Reshaping a nanobody loop against HPr

The starting design is a 126-residue nanobody with no settled way of sitting on its target: the predictions cannot place it with confidence. That target is HPr, a bacterial phosphocarrier protein, here from Chloroflexia. The structures and binding effects below are model predictions, so experiments might show something different.

Target sequence: MTEATLTITNAVGLHARPAAMFYKKTREFKSKITIQNLSREGGKELPVSPFNLLQMGVLQGHQVRLRADGDDEQAAIEALTQMVADNFGEE

Starting nanobody: QVQLVESGGGLVQAGGSLRLSCAASGRSISDFLVGWFRQAPGKEREIVGAISRSGDRKYYADSVRGRVTISRDYAQNTVYLQMNSLKPEDTAVYYCAADDIDYIGGEGLEEFLDYWGQGTQVTVSS

Structure prediction before any mutation:
């Protein structure tokens, strides 16, 4: 199991196109991937899905914890970390 | 990998009905949520409706207010959009799109769908 804590810096957070890009990136991997919004009180660790991402309320400046468990878990975390670092290609 | 082909478009008089088909090949349509979208000239593409993988949940946009029905035919690997009481403002290119997801809602759905058909033209004359 590999995990990372990331700060979401793009203006809209994990909504609309960034949420879709994030979700679609997770589907490139076989590992089970979860996300937790650490900046929301009572935030739960949830599987990455379209519904969970849109309901999780991840805004600019929020921290999220990603966890991946599977044979490609490190590649998954690296890819998602890079996507966030690249601001989903929207600078 | 799945391929989607829409059919059933054409010219119809206002008040008429039309059934569009979204035929899948390569994979079973039962693996996918399927959405219907349309784009009128000079306008942004908008959702018409969607049906969940199991068929137990459906979504319809307010603009089609009770005039459309989405259904599945597993034997023909096809999803249908039945449109009734057609109006000139329903004139558009209609697209079906699909993906292996469990989301059913209107907002932002098209951003989550990777597989799209080429579209079929619907023209409603007065």
């Amino acid at each position: 199991m590999t995990e990372a804590t990331l700060t979401i810096t793009n203006a809209v957070g994990l909504h609309a196109r960034p949420a879709a890009m994030f979700y679609k990136k997770t589907r490139e991997f076989k590992s089970k991937i979860t996300i937790q919004n650490l900046s929301r009180e009572g935030g739960k660790e949830l599987p990455v899905s379209p519904f969970n991402l849109l309901q999780m309320g991840v805004l600019q400046g929020h921290q999220v914890r990603l966890r991946a468990d599977g044979d490609d878990e490190q590649a998954a975390i690296e890819a998602l970390t890079q996507m966030v670092a690249d601001n989903f290609g929207e600078e | 990998q799945v391929q989607l082909v829409e059919s059933g478009g054409g010219l119809v008089q206002a008040g008429g009905s039309l059934r569009l088909s979204c035929a899948a090949s390569g994979r079973s349509i039962s693996d996918f949520l399927v959405g219907w979208f349309r784009q009128a000239p000079g306008k942004e593409r908008e959702i018409v409706g969607a049906i969940s993988r199991s068929g137990d949940r459906k979504y319809y946009a307010d603009s089609v207010r009770g005039r459309v029905t989405i259904s599945r035919d597993y034997a023909q690997n096809t999803v249908y959009l039945q449109m009734n009481s057609l109006k000139p403002e329903d004139t558009a290119v209609y697209y079906c799109a699909a993906d292996d997801i469990d989301y059913i809602g209107g907002e932002g759905l098209e951003e989550f769908l990777d597989y799209w058909g080429q579209g079929t033209q619907v023209t409603v004359s007065s």

Residues are numbered sequentially along each chain, with no antibody numbering scheme. Every substitution is in the nanobody, in its third binding loop, CDR3, unless stated otherwise. Each mutant is built on the best design so far, called the current lead, and compared with it.

Once Ile101→Leu/Glu107→Pro/Leu113→Ile is in the sequence, predicted affinity is about unchanged. The mutant reshapes two aliphatic side chains and trades an acid for a rigid proline. Neither version docks convincingly, so there are no contacts to compare, and the starting design stays.

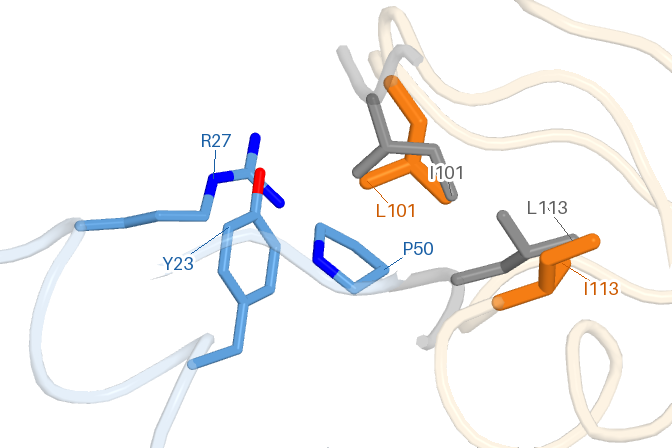
Ile101→Leu and Leu113→Ile with HPr's Tyr23, Arg27 and Pro50, with old side chains gray, new ones orange and target residues blue in all close-ups. These views use one predicted model apiece and draw its polar contacts as dashes; only those that persist from model to model count as bonds in the text.

Versus the current lead, Glu111→Ala/Phe112→Ile/Asp114→Glu is predicted to bind worse. It removes a negative charge and an aromatic ring, and lengthens another acid. With no dependable pose before or after, contacts cannot explain the drop.

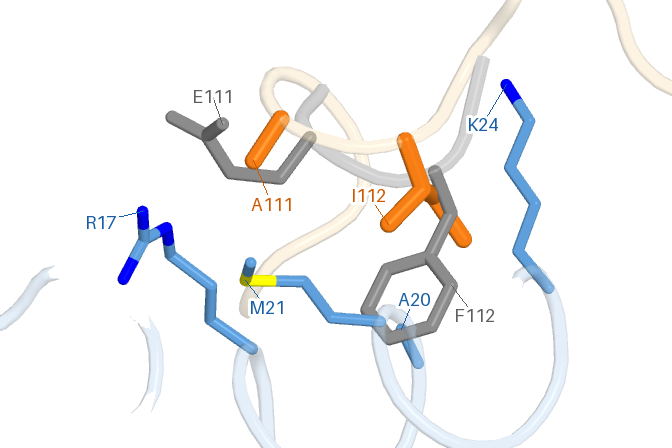
Phe112→Ile and Glu111→Ala with HPr's Arg17, Ala20, Met21 and Lys24, the old binder laid onto the new pose.

The Asp100→Glu/Gly105→Leu/Gly108→Tyr mutant is predicted to bind HPr more tightly than the current lead, and all three substitutions are carried forward. A defined pose now appears. Glu100 forms a salt bridge with HPr's Arg27, Leu105 rests on its Pro50, and Tyr108 lies against its Leu54. Replacing glycines plausibly stiffens the loop while supplying side chains to cover nonpolar surface, and glutamate reaches farther than aspartate. The three arrive together, so none can claim the gain alone.

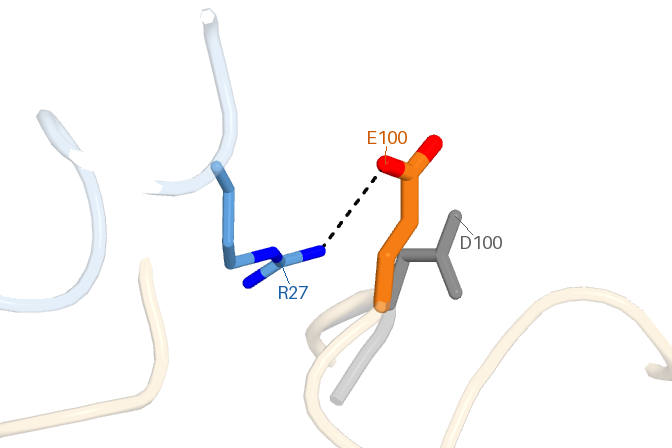
Asp100→Glu with HPr's Arg27, the old binder laid onto the new pose.

Against this new lead, Glu100→Arg/Leu105→Met/Glu111→Ile loses heavily on predicted affinity, and the pose becomes uncertain. In the lead, Glu100 pairs with HPr's Arg27, Leu105 covers its Pro50, and Glu111 leans on its Ala16 and Arg17. Arginine at 100 would bring like charges together, a likely cost, though the other substitutions may contribute.

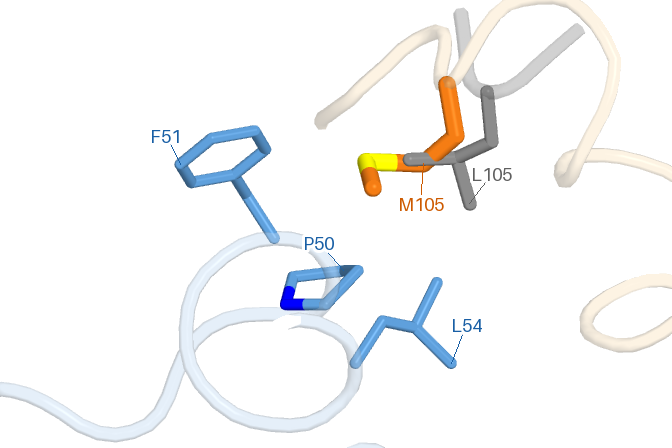
Leu105→Met with HPr's Pro50, Phe51 and Leu54.

Tyr103→Ser/Tyr108→Val/Phe112→Tyr presumably makes the nanobody far inferior to the current lead in modelled binding. No reliable placement survives. The lead's Tyr103 lies across HPr's Ser49, Pro50 and Phe51, and its Tyr108 meets Leu54. Its Phe112 nestles among the target's Ala19, Ala20, Tyr23, Pro50 and Leu54, with a backbone hydrogen bond to Lys24. Shrinking two rings while adding a hydroxyl to the third probably disturbs too much of this packing.

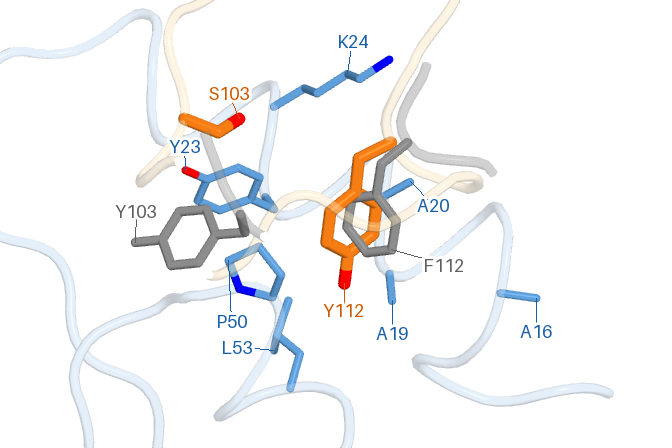
Phe112→Tyr and Tyr103→Ser with target residues including Ala19, Ala20, Tyr23 and Pro50.

With Asp99→Thr/Tyr103→Thr/Ile104→Arg, the binder is expected to bind much less tightly, and it no longer has a clear position. Threonine cannot reproduce Asp99's salt bridges to HPr's Lys24 and Arg27, and it is much smaller than Tyr103. Ile104 has no consistent target contact, but arginine there adds positive charge to a loop facing basic residues, which may compound the loss.

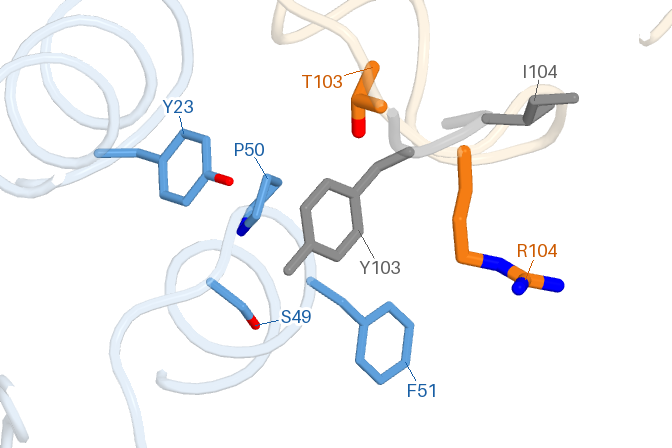
Tyr103→Thr and Ile104→Arg with HPr's Tyr23, Ser49, Pro50 and Phe51.

Once Ile101→Ser/Phe112→His/Asp114→Trp is in place, computed affinity is far lower, with no trustworthy pose. In the lead, Ile101 sits against HPr's Tyr23, and Asp114 both touches and pairs with its Lys24. The mutant gives up that charge pair and makes positions 101 and 112 more polar, which seems a poor match for the nonpolar surface they cover.

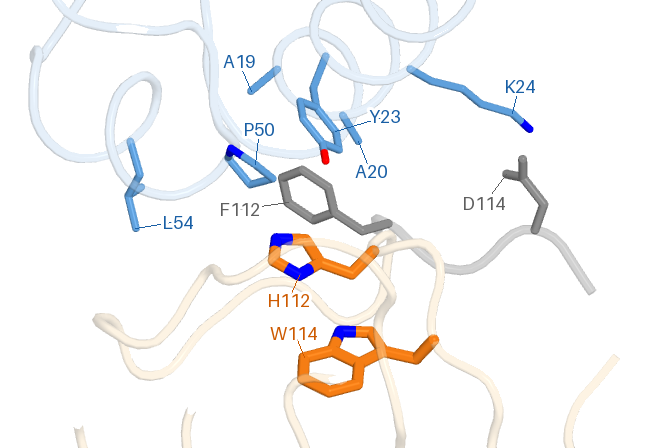
Phe112→His and Asp114→Trp with target residues including Ala20, Tyr23, Lys24 and Pro50.

Versus the current lead, Glu100→Tyr/Leu105→Met/Phe112→Val is predicted to bind far worse. Its placement is unresolved. Tyrosine lacks the charge that Glu100 offers HPr's Arg27, and valine is probably too short to span the target from Ala19 to Leu54 as Phe112 does. Met105 again comes with more drastic changes, so its own effect is unclear.

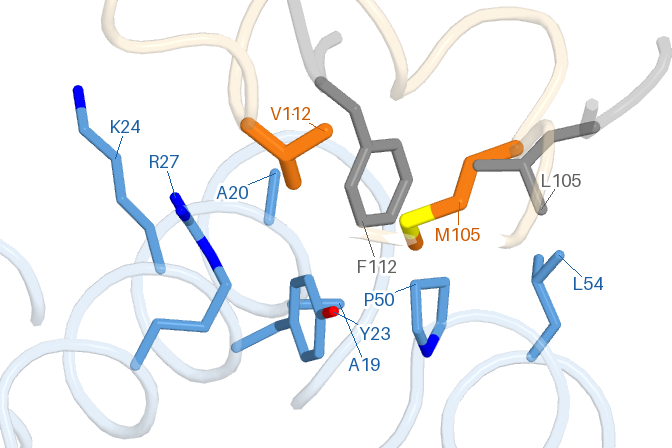
Phe112→Val and Leu105→Met with target residues including Ala19, Tyr23, Pro50 and Leu54.

The Ile101→Leu/Tyr108→Val/Leu113→Ile mutant binds much less tightly than the current lead in the predictions, and cannot be placed reliably. Ile101 meets HPr's Tyr23, while Leu113 only grazes its Lys24, and both get conservative replacements. That makes the loss of Tyr108's ring against the target's Leu54 the natural suspect, although it is not tested alone.

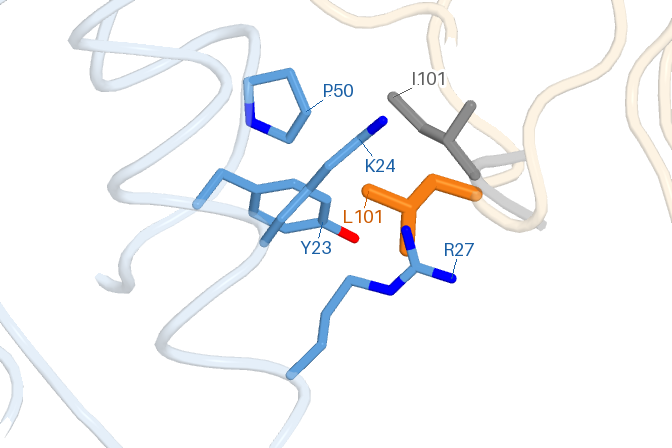
Ile101→Leu with HPr's Tyr23, Lys24, Arg27 and Pro50, the mutant laid onto the earlier design's pose.

Against the current lead, Ile101→Thr/Tyr103→Phe/Phe112→Leu loses by a wide margin on predicted affinity. The docking again becomes ambiguous. Phe103 keeps a ring where tyrosine meets HPr's Pro50 and Phe51, but Ile101 and Phe112, which both touch its Tyr23, get smaller. Being hydrophobic may not be enough at 112, where a broad, flat shape could also matter.

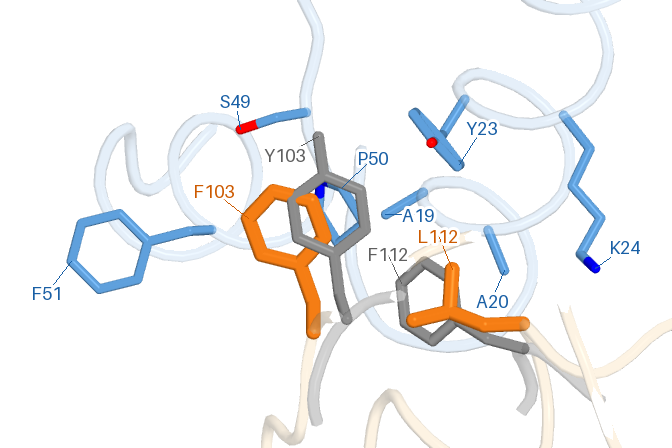
Phe112→Leu and Tyr103→Phe with target residues including Ala20, Tyr23, Pro50 and Phe51.

In modelled binding, Tyr103→Glu/Glu111→Arg/Phe112→Tyr leaves the nanobody inferior to the current lead. This mutant does keep a pose. Glu103 touches HPr's Pro50 and hydrogen-bonds to the backbone of its Phe51. Arg111 stays on the target's Ala16 but leaves Arg17, perhaps through repulsion. Tyr112 retains Ala20, Tyr23, Pro50 and the backbone bond to Lys24, yet loses Ala19 and Leu54. The binder's Asp114 also stops packing against Lys24. The new hydrogen bond apparently does not repay the thinner packing.

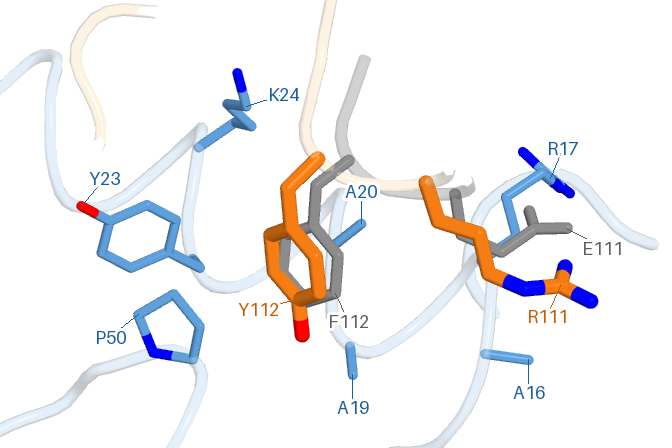
Phe112→Tyr and Glu111→Arg with target residues including Ala16, Arg17, Ala20 and Tyr23.

With Ile104→Leu/Leu105→Phe/Phe112→Met, binding is expected to be much weaker, and no clear pose remains. All three positions stay hydrophobic, which points toward shape. Position 104 has no lasting target contact to lose, but a ring at 105 may crowd HPr's Pro50, and flexible methionine may fill Phe112's place poorly.

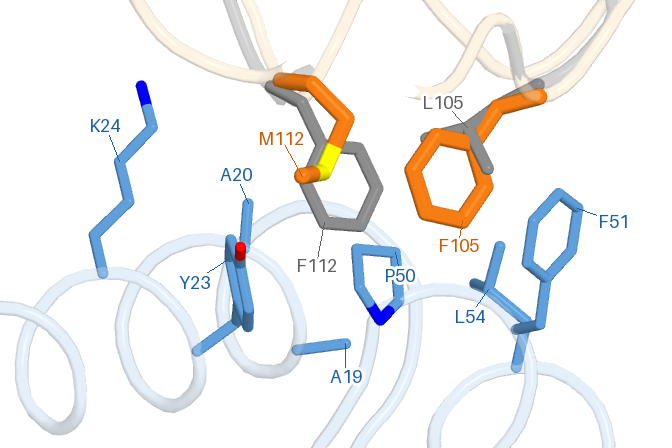
Phe112→Met and Leu105→Phe with target residues including Tyr23, Pro50, Phe51 and Leu54, the mutant laid onto the earlier design's pose.

Once Ile101→Gly/Glu111→Lys/Phe112→His is introduced, predicted affinity falls steeply and the binding position is uncertain. Glycine leaves no side chain for HPr's Tyr23, lysine puts a positive charge where Glu111 adjoins its Arg17, and histidine makes the ring at 112 smaller and more polar. Any of these could hurt.

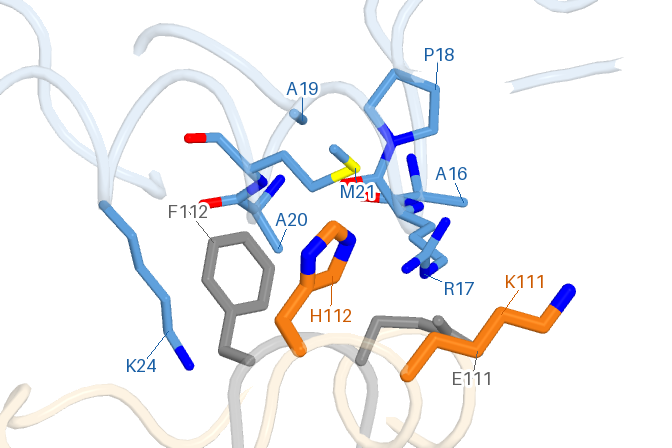
Phe112→His and Glu111→Lys with target residues including Ala16, Arg17, Ala20 and Lys24, the mutant laid onto the earlier design's pose.

Versus the current lead, Asp99→Ile/Tyr103→Gly/Phe112→Tyr binds far worse in the model, without a convincing pose. It removes the acid that pairs with HPr's Lys24 and Arg27, along with the ring over its Ser49, Pro50 and Phe51. Since an earlier mutant keeps a pose with Tyr112, the added hydroxyl is unlikely to be the whole explanation.

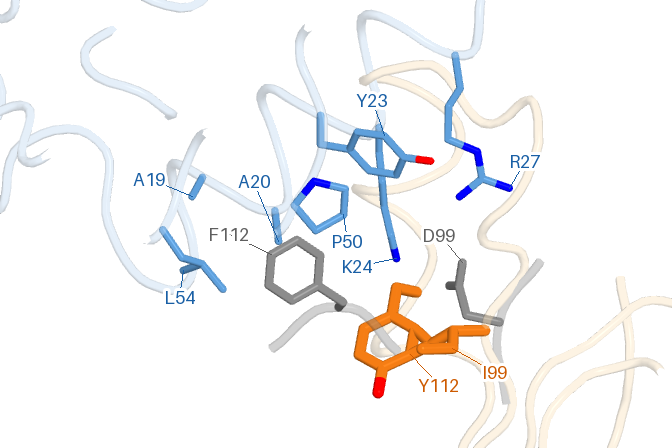
Phe112→Tyr and Asp99→Ile with target residues including Tyr23, Lys24, Arg27 and Pro50, the mutant laid onto the earlier design's pose.

The Asp99→Lys/Tyr103→Asp/Phe112→Pro mutant is predicted to hold HPr far less tightly than the current lead. It too lacks a settled position. Lys99 reverses the charge facing the target's Lys24 and Arg27. Proline removes Phe112's broad ring and constrains a backbone that hydrogen-bonds to Lys24. Alongside such changes, the effect of Asp103 cannot be read.

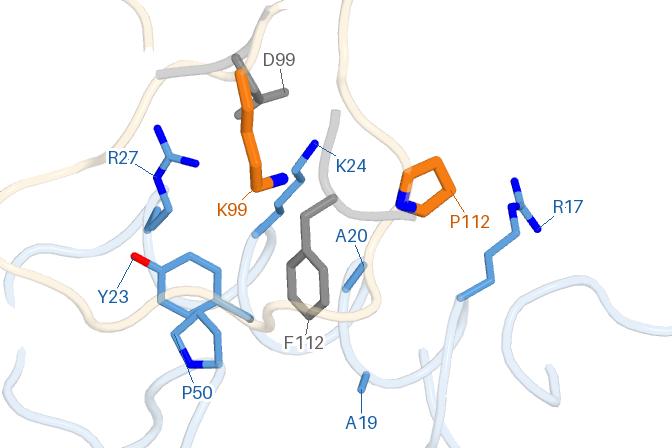
Phe112→Pro and Asp99→Lys with target residues including Tyr23, Lys24, Arg27 and Pro50, the mutant laid onto the earlier design's pose.

Against the current lead, Lys58→Thr/Tyr103→Asp/Glu111→Leu wins on predicted affinity, and all three substitutions are kept. Position 58, in CDR2, makes no sustained target contact either way. Asp103 touches only HPr's Phe51, so the tyrosine is evidently dispensable in this combination. Leu111 stays on the target's Ala16, leaves Arg17 and gains a backbone hydrogen bond to Lys24.

The rest of the loop adjusts too. Tyr108 now packs against HPr's His15 and Ala16 and hydrogen-bonds to His15, while Leu105 extends to its Phe51 and Leu54. Asp99 and Phe112 give up their respective salt bridge and backbone bond to Lys24, and Glu100 only brushes Arg27. The gain may come from this reseating as a whole. Leucine suits the small, nonpolar Ala16, but isoleucine at 111 appeared in a losing mutant, so hydrophobicity there is no guarantee.

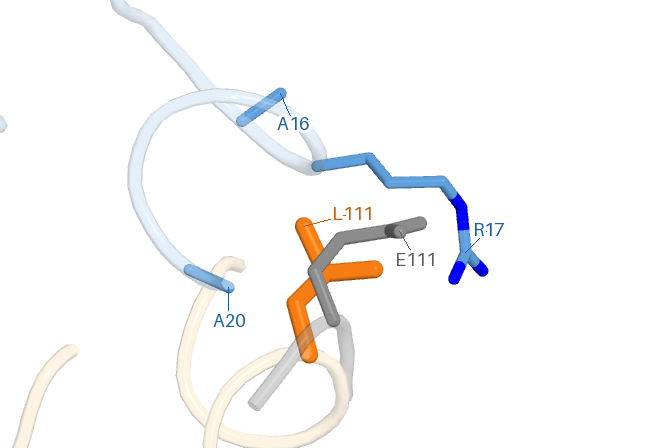
Glu111→Leu with HPr's Ala16, Arg17 and Ala20.

Leu105→Arg/Tyr108→Phe/Phe112→Tyr presumably makes the binder far inferior to the new lead in computed binding. A pose persists, with less packing. Arg105 keeps HPr's Phe51 but loses Pro50 and Leu54. Phe108 touches only the target's Ala16, and without a hydroxyl it cannot make tyrosine's hydrogen bond to His15. Tyr112 slips off Leu54. All three thus abandon Leu54, which suggests that covering it matters.

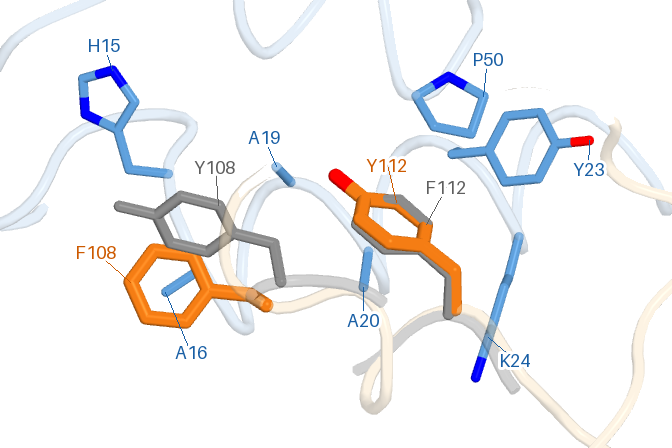
Phe112→Tyr and Tyr108→Phe with target residues including His15, Ala16, Tyr23 and Pro50.

With Glu100→Arg/Leu105→Phe/Leu113→Met, the nanobody is expected to bind much less tightly, and its pose is no longer dependable. Glu100 and Leu113 make only glancing contact with HPr's Arg27 and Lys24, respectively, but arginine at 100 could still be repelled. Phenylalanine may also be too bulky for Leu105's seat on the target's Pro50, Phe51 and Leu54.

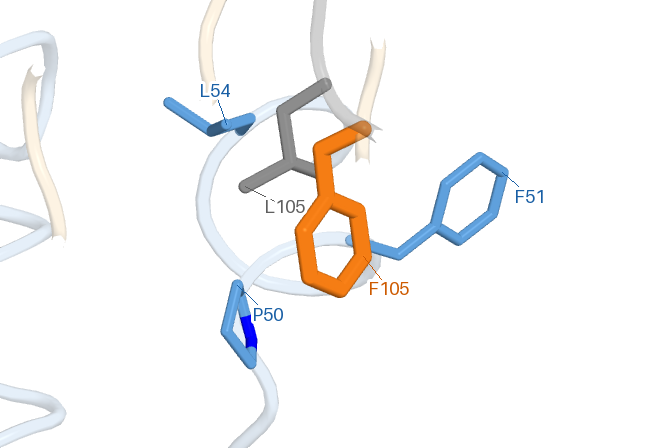
Leu105→Phe with HPr's Pro50, Phe51 and Leu54.

Once Arg57→Asn/Asp99→Gly/Ile101→Phe is in the sequence, predicted affinity is higher, and this mutant becomes the lead. Neither residue at 57, in CDR2, keeps a regular target contact. Phe101 retains isoleucine's contact with HPr's Tyr23 and also reaches its Pro50. Gly99 surrenders a salt bridge to the target's Arg27, but Glu100 pairs with that arginine again. The binder's Asp114 loses its salt bridge to Lys24, while Leu113 gains a backbone hydrogen bond to it. The larger ring and a more pliable backbone may outweigh the lost charge pairs, though their effects cannot be separated.

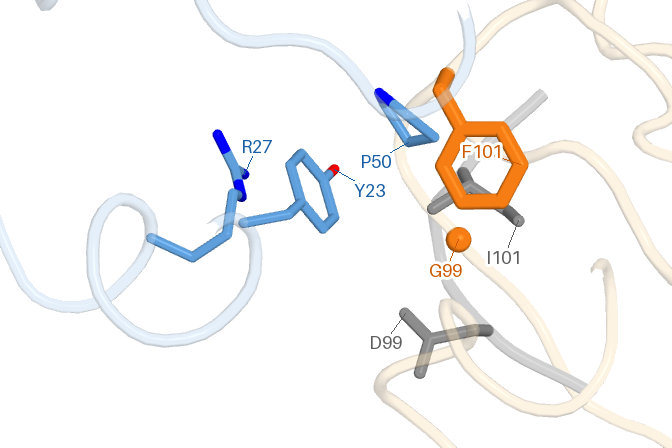
Ile101→Phe and Asp99→Gly with HPr's Tyr23, Arg27 and Pro50.

That design is the best overall, carrying Arg57→Asn/Lys58→Thr/Asp99→Gly/Asp100→Glu/Ile101→Phe/Tyr103→Asp/Gly105→Leu/Gly108→Tyr/Glu111→Leu. It is predicted to bind far better than the start, with moderate confidence in its interface.

Final nanobody: QVQLVESGGGLVQAGGSLRLSCAASGRSISDFLVGWFRQAPGKEREIVGAISRSGDNTYYADSVRGRVTISRDYAQNTVYLQMNSLKPEDTAVYYCAAGEFDDILGEYLELFLDYWGQGTQVTVSS

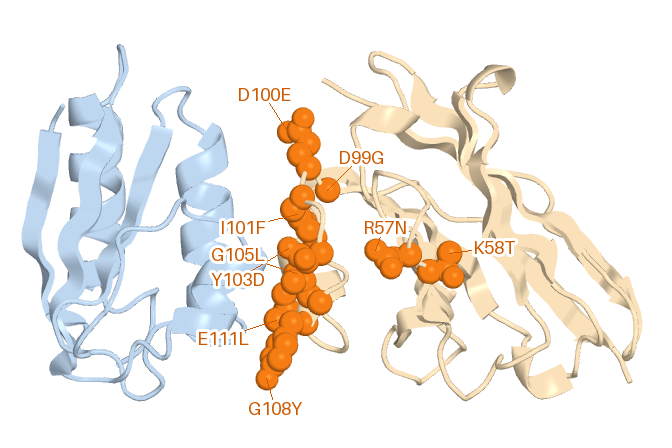
The final complex, with HPr pale blue, the nanobody pale orange and the side chains that differ from the start shown as orange spheres.

On this target, the predictions favor a CDR3 that covers the largely nonpolar helical surface formed by Ala19, Ala20, Tyr23, Pro50, Phe51 and Leu54. Phenylalanine at binder position 112 is central, and every mutant that replaces it fares worse, though always with other substitutions present. Around it, the favored side chains are another aromatic ring at 101 for HPr's Tyr23 and Pro50, leucine at 105 for its Pro50, Phe51 and Leu54, and tyrosine at 108, which combines packing with a hydrogen bond to its His15. Leucine fits at 111 beside the target's Ala16, and a small aspartate is accepted at 103 beside its Phe51.

At the basic edge of the site, the predictions favor glutamate at 100 for HPr's Arg27, with the backbone at 111 and 113 hydrogen-bonding to its Lys24. The salt bridges from binder positions 99 and 114 appear expendable when the rest of the loop fits. The changes to avoid, judging by the combinations modelled, are adding positive charge to CDR3, shrinking 101 or 108, and replacing Leu105 or Phe112, even with close chemical relatives.